User: Here is an ArsR family transcriptional regulator from the TACK group: MDLEDILSSSCRRKIIKYLAENGPTNIMQLILGIRGKYPQTNAELQILQKEDIILDQHTGRMRIIRLNKENPNTNLVLQALKLLNSGKNKNKLQK

And here is a starting nanobody: EVQLVESGGGLVQAGGSLRLSCVASGISISNSIGAWYRQPPGNERDWVATIIGGNIFYADSVKGRFTVSRDNAKNTLYLQMNSLEPEDTATYYCWDRKASIWGQGTLVTVSS

How does it sit on the target?

Reply: The prediction gives it no reliable position. All structures here are computed, and every verdict on binding comes from a modelled interface rather than a measurement. Numbering is sequential along each chain, with no antibody scheme.

User: What happens on changing the nanobody's phenylalanine 57 to glutamine?

Reply: Phe57 lies in CDR2, with no contacts that can be trusted. Predicted binding is essentially unchanged, and the placement remains uncertain. The starting design stays as the parent sequence, on which the next mutation is made.

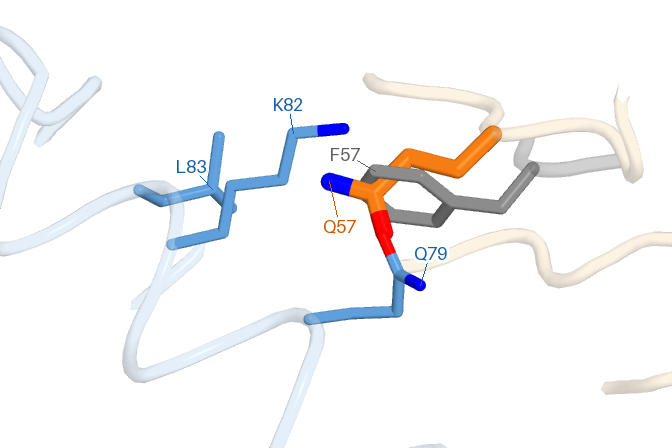
Phenylalanine 57 (gray) to glutamine (orange), with target Gln79, Lys82 and Leu83 in blue. Each close-up shows one of several predicted models, with close polar atoms joined by dashes; some don't hold up in repeat predictions, and the text doesn't count them.

User: And isoleucine 33 to leucine?

Reply: Ile33, in CDR1, likewise has no dependable partners. This design is predicted to bind worse and is dropped. It still lacks a settled pose, so contacts cannot explain why.

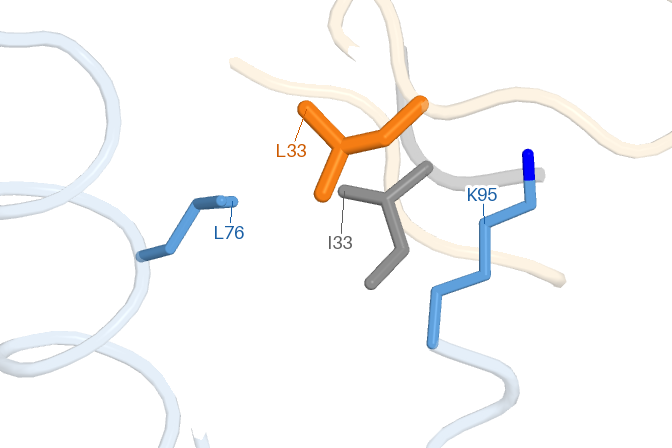
Isoleucine 33 to leucine, with target Leu76 and Lys95.

User: What about isoleucine 52 to methionine?

Reply: Ile52 is in CDR2, also without assignable contacts. Predicted binding is improved, and this becomes the parent sequence. The nanobody now has a defined position, with Met52 against the target's helical residues Leu76 and Ala80. A longer, flexible side chain may reach this hydrophobic patch more easily than branched isoleucine.

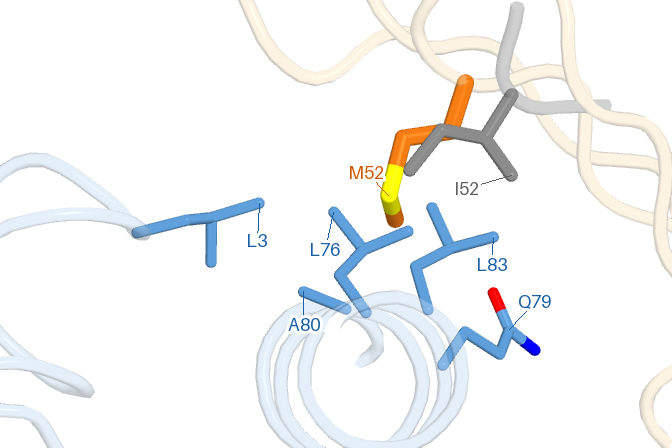
Isoleucine 52 to methionine, with target Leu3, Leu76, Gln79, Ala80 and Leu83.

User: How does phenylalanine 57 to aspartate fare?

Reply: In the parent sequence, Phe57 now rests on target Gln79 and Leu83. The predicted effect is strongly negative, and the defined pose disappears. The ring probably supplies nonpolar contact that a small, charged group cannot. Glutamine may have been tolerated earlier because there was no settled interface to disrupt. Phe57 stays.

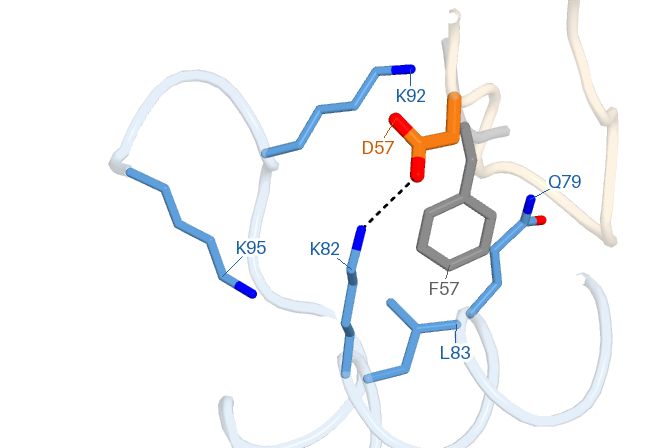
Phenylalanine 57 to aspartate, with target Gln79, Lys82 and Leu83.

User: What does arginine 97 to tyrosine do?

Reply: Arg97, in CDR3, hydrogen bonds to the target's Met1 backbone and Asn73, and touches Leu76. The design is predicted to bind far better and becomes the parent sequence. Tyr97 keeps the Met1 bond, lies against Asp2, Leu3, Asn73 and Leu76, and has a backbone hydrogen bond with Asn73. Its ring seems to bridge the target's N-terminus and the Leu76 helix. Elsewhere, nanobody Ile33, Thr50 and Met52 gain contacts with target Leu3, Leu76 and Gln79 respectively, while nanobody Tyr37 loses its bond to Asn75 and Trp95 leaves Leu76.

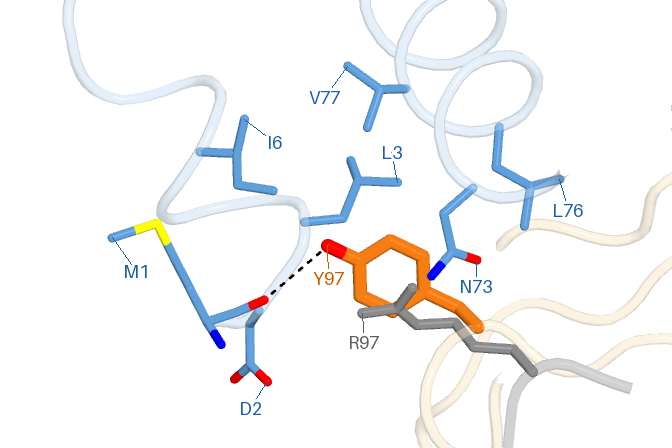
Arginine 97 to tyrosine, with target Met1, Asp2, Leu3, Asn73 and Leu76.

User: And glycine 34 to leucine?

Reply: Gly34, in CDR1, has no consistent contact with the target. Predicted binding is sharply reduced, so glycine stays. Leucine finds no steady partner either, but its bulk may disturb its neighbours: nanobody Ile33 and Thr50 lose target Leu3 and Leu76, and Trp95 loses its hydrogen bond to Asn73. The earlier Tyr37 and Trp95 contacts return, and nanobody Glu44 approaches the similarly charged target Glu70.

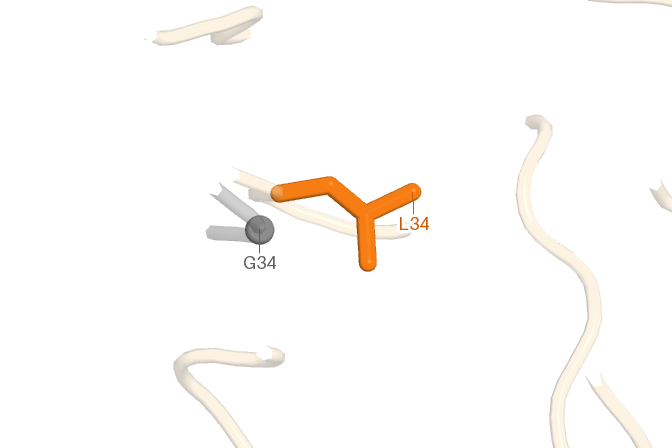
Glycine 34 to leucine, with no target residue near enough to draw.

User: What about isoleucine 33 to alanine?

Reply: Ile33 now touches target Leu3 and Leu76. The mutation is predicted to be helpful and joins the parent sequence. Ala33 retains only Leu76, while the nanobody's Met52 picks up Leu3. A smaller residue may make room for the methionine, which would also fit the poorer result with bulky leucine.

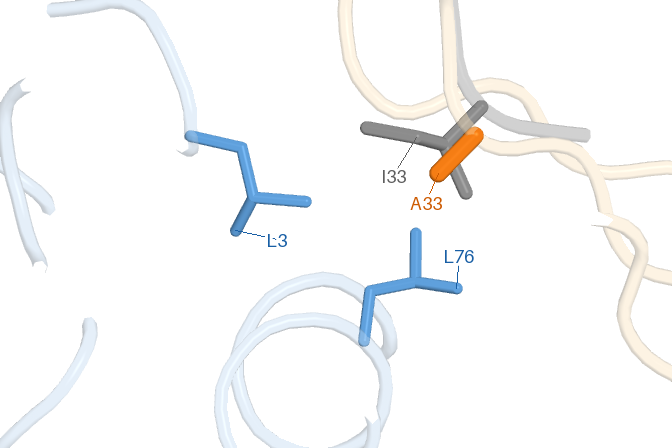
Isoleucine 33 to alanine, with target Leu3 and Leu76.

User: How about tyrosine 97 to asparagine?

Reply: Tyr97 spans the target's Met1, Asp2, Leu3, Asn73 and Leu76. With asparagine, predicted binding is reduced, so tyrosine is kept. Asn97 touches only Leu3, which the nanobody's Met52 no longer reaches. It is probably too short to cover the same surface.

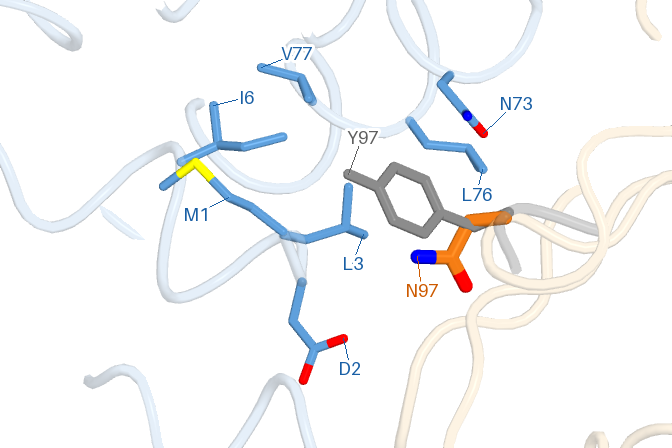
Tyrosine 97 to asparagine, with target Met1, Asp2, Leu3, Asn73 and Leu76.

User: What comes of methionine 52 to tyrosine?

Reply: Met52 nestles among target Leu3, Leu76, Gln79, Ala80 and Leu83. The swap is predicted to be harmless, though it is not carried forward. Tyr52 gives up Leu76 and Gln79 but keeps the others and adds contact with target Glu4, including a hydrogen bond. The gains and losses plausibly cancel.

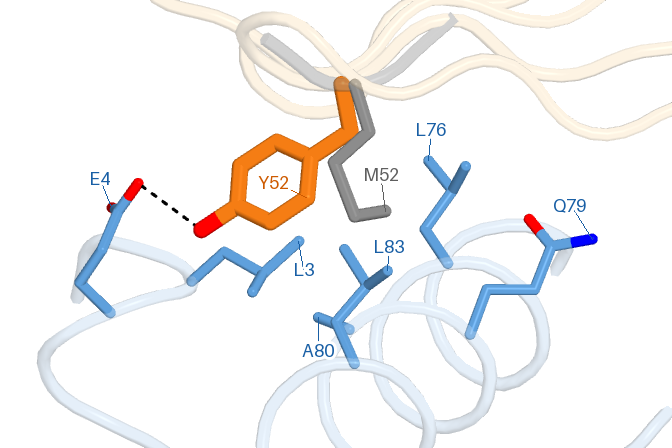
Methionine 52 to tyrosine, with target Leu3, Glu4, Leu76, Gln79, Ala80 and Leu83.

User: And tyrosine 97 to aspartate?

Reply: The tyrosine links the target's N-terminal residues with Asn73 and Leu76. This design is predicted to bind worse and is set aside. Asp97 reaches only Leu3, nanobody Met52 loses that same residue, and nanobody Glu44 nears target Glu70. The resemblance to asparagine suggests that losing the ring matters more than adding the charge.

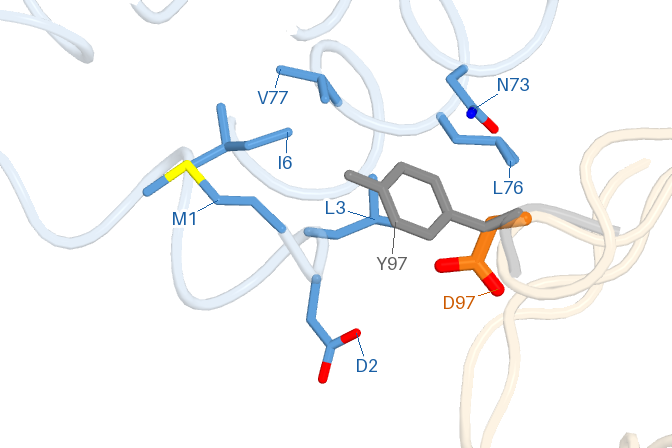
Tyrosine 97 to aspartate, with target Met1, Asp2, Leu3, Asn73 and Leu76.

User: What about asparagine 55 to aspartate?

Reply: Asn55, in CDR2, leans on target Leu83. Predicted binding is about the same, and the parent sequence stands. Asp55 keeps that contact and forms a salt bridge with target Lys88, while nanobody Met52 loses Leu83. That loss may offset the gain, or the charge pair may be worth little in competition with water.

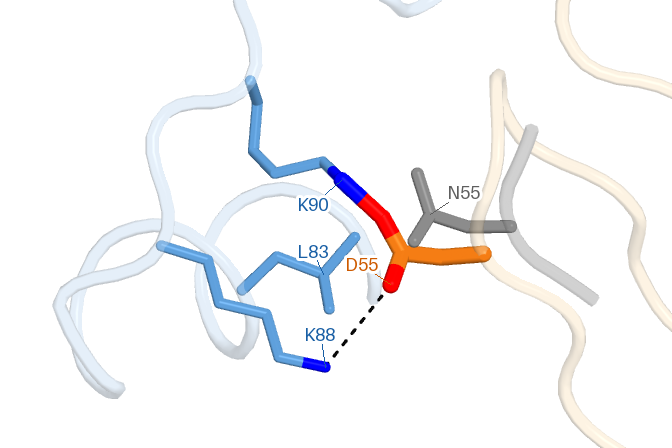
Asparagine 55 to aspartate, with target Leu83, Lys88 and Lys90.

User: How does threonine 50 to isoleucine turn out?

Reply: Thr50, in CDR2, touches target Leu76 and Gln79 and hydrogen bonds to the latter. The mutation is predicted to be very harmful and is discarded. Ile50 touches both residues without the bond, the pose shifts, and nanobody Phe57 comes away from Gln79. The missing hydroxyl and the added bulk could both contribute.

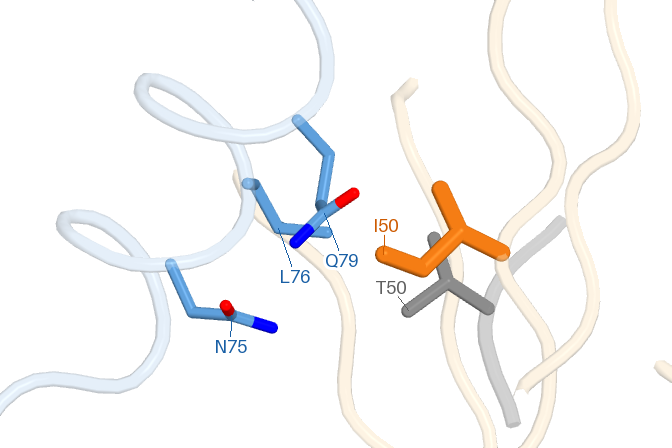
Threonine 50 to isoleucine, with target Asn75, Leu76 and Gln79.

User: What happens with tyrosine 97 to arginine, now that Ala33 is present?

Reply: Tyr97 has its hydrogen bonds to target Met1 and Asn73 and covers Asp2, Leu3 and Leu76. The reversal is predicted to bind far worse, so tyrosine remains. Arg97 still bonds to Met1 and Asn73 and touches both leucines, and the earlier Tyr37 and Trp95 contacts reappear. However, nanobody Trp47 loses Gln79, Met52 loses Leu3 and Leu83, and Glu44 nears target Glu70. Arginine seems to support a poorer fit across the interface.

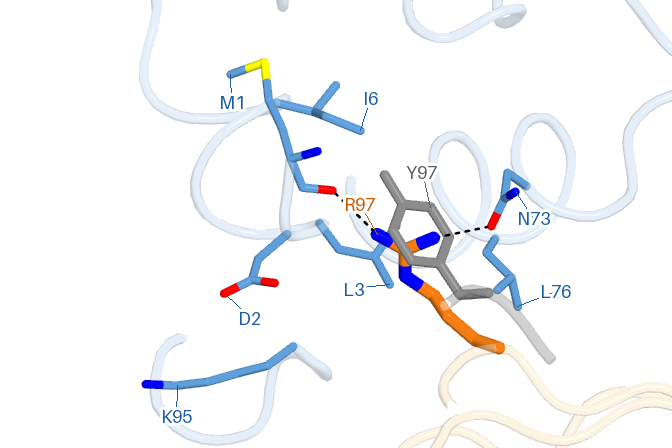
Tyrosine 97 to arginine, with target Met1, Asp2, Leu3, Asn73 and Leu76.

User: And aspartate 96 to asparagine?

Reply: Asp96, in CDR3, only grazes target Asn73. The predicted effect is neutral, leaving the parent sequence as it is. Asn96 is just as marginal a contact, so the charge here appears to matter little.

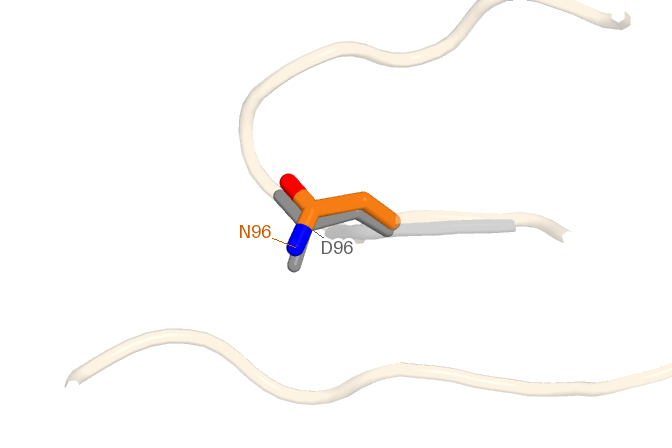
Aspartate 96 to asparagine, with no target residue within drawing range.

User: What about threonine 50 to glutamine?

Reply: Thr50 sits against target Leu76, hydrogen bonded to Gln79. Predicted binding is greatly reduced, and threonine is retained. Gln50 touches both but bonds to target Asn75 instead, and nanobody Phe57 again loses Gln79. Taken with isoleucine, this suggests that the site needs a compact residue that can bond to Gln79, and that polarity alone is not enough.

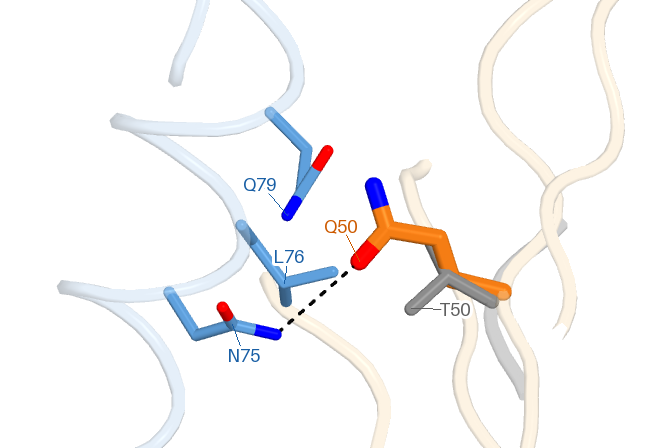
Threonine 50 to glutamine, with target Asn75, Leu76 and Gln79.

User: And tyrosine 97 to glutamine?

Reply: Tyr97 contacts target Met1 through Leu3, plus Asn73 and Leu76. The predicted effect is strongly negative, so the mutation is not kept. Gln97 preserves the Met1 bond and both leucine contacts but loses Asp2 and Asn73, while nanobody Met52 loses Leu83. A flexible amide apparently cannot replace the broad, rigid ring.

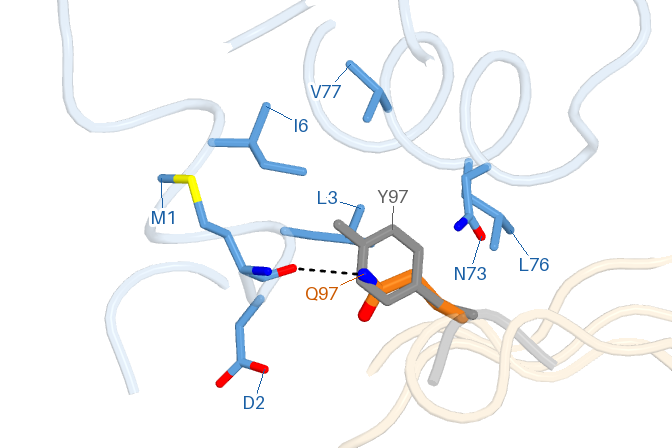
Tyrosine 97 to glutamine, with target Met1, Asp2, Leu3, Asn73 and Leu76.

User: Which design is best overall?

Reply: The one combining isoleucine 52 to methionine, arginine 97 to tyrosine and isoleucine 33 to alanine. It is predicted to bind far better than the start, with a confidently modelled interface.

Its sequence is: EVQLVESGGGLVQAGGSLRLSCVASGISISNSAGAWYRQPPGNERDWVATIMGGNIFYADSVKGRFTVSRDNAKNTLYLQMNSLEPEDTATYYCWDYKASIWGQGTLVTVSS

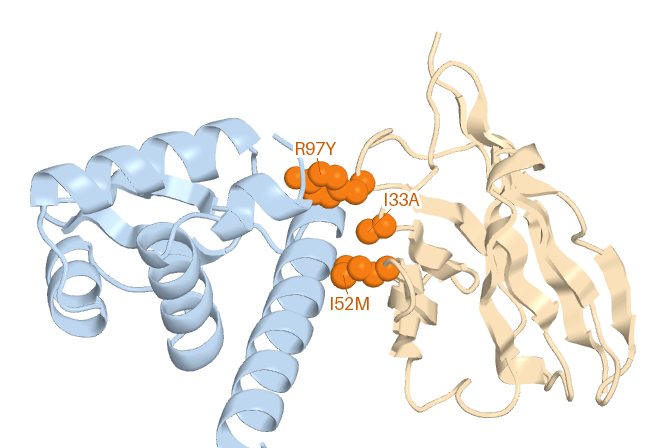
The final complex, with the target pale blue, the nanobody pale orange and the mutated side chains as orange spheres.

User: What does this target want from a binder?

Reply: The predictions favor covering the target's helical surface from Pro72 to Leu83, centred on Leu76, together with its N-terminus around Leu3. On the nanobody, that means tyrosine at 97 to span both regions, a long hydrophobic or aromatic side chain at 52, compact Thr50 bonding to Gln79, and the Phe57 ring over Gln79 and Leu83. Small residues are favored at 33 and 34.

Nanobody Tyr37, Trp95 and Trp102 also meet target Pro72, Trp95 and Ser100 bond to Asn73, and Trp47 touches Gln79, though no mutation tests these positions.

The predictions argue against amide or charged side chains at 97, aspartate at 57, and extra bulk at 33, 34 or 50. Exchanging asparagine and aspartate at 55 or 96 brings no predicted gain, even when it adds a salt bridge.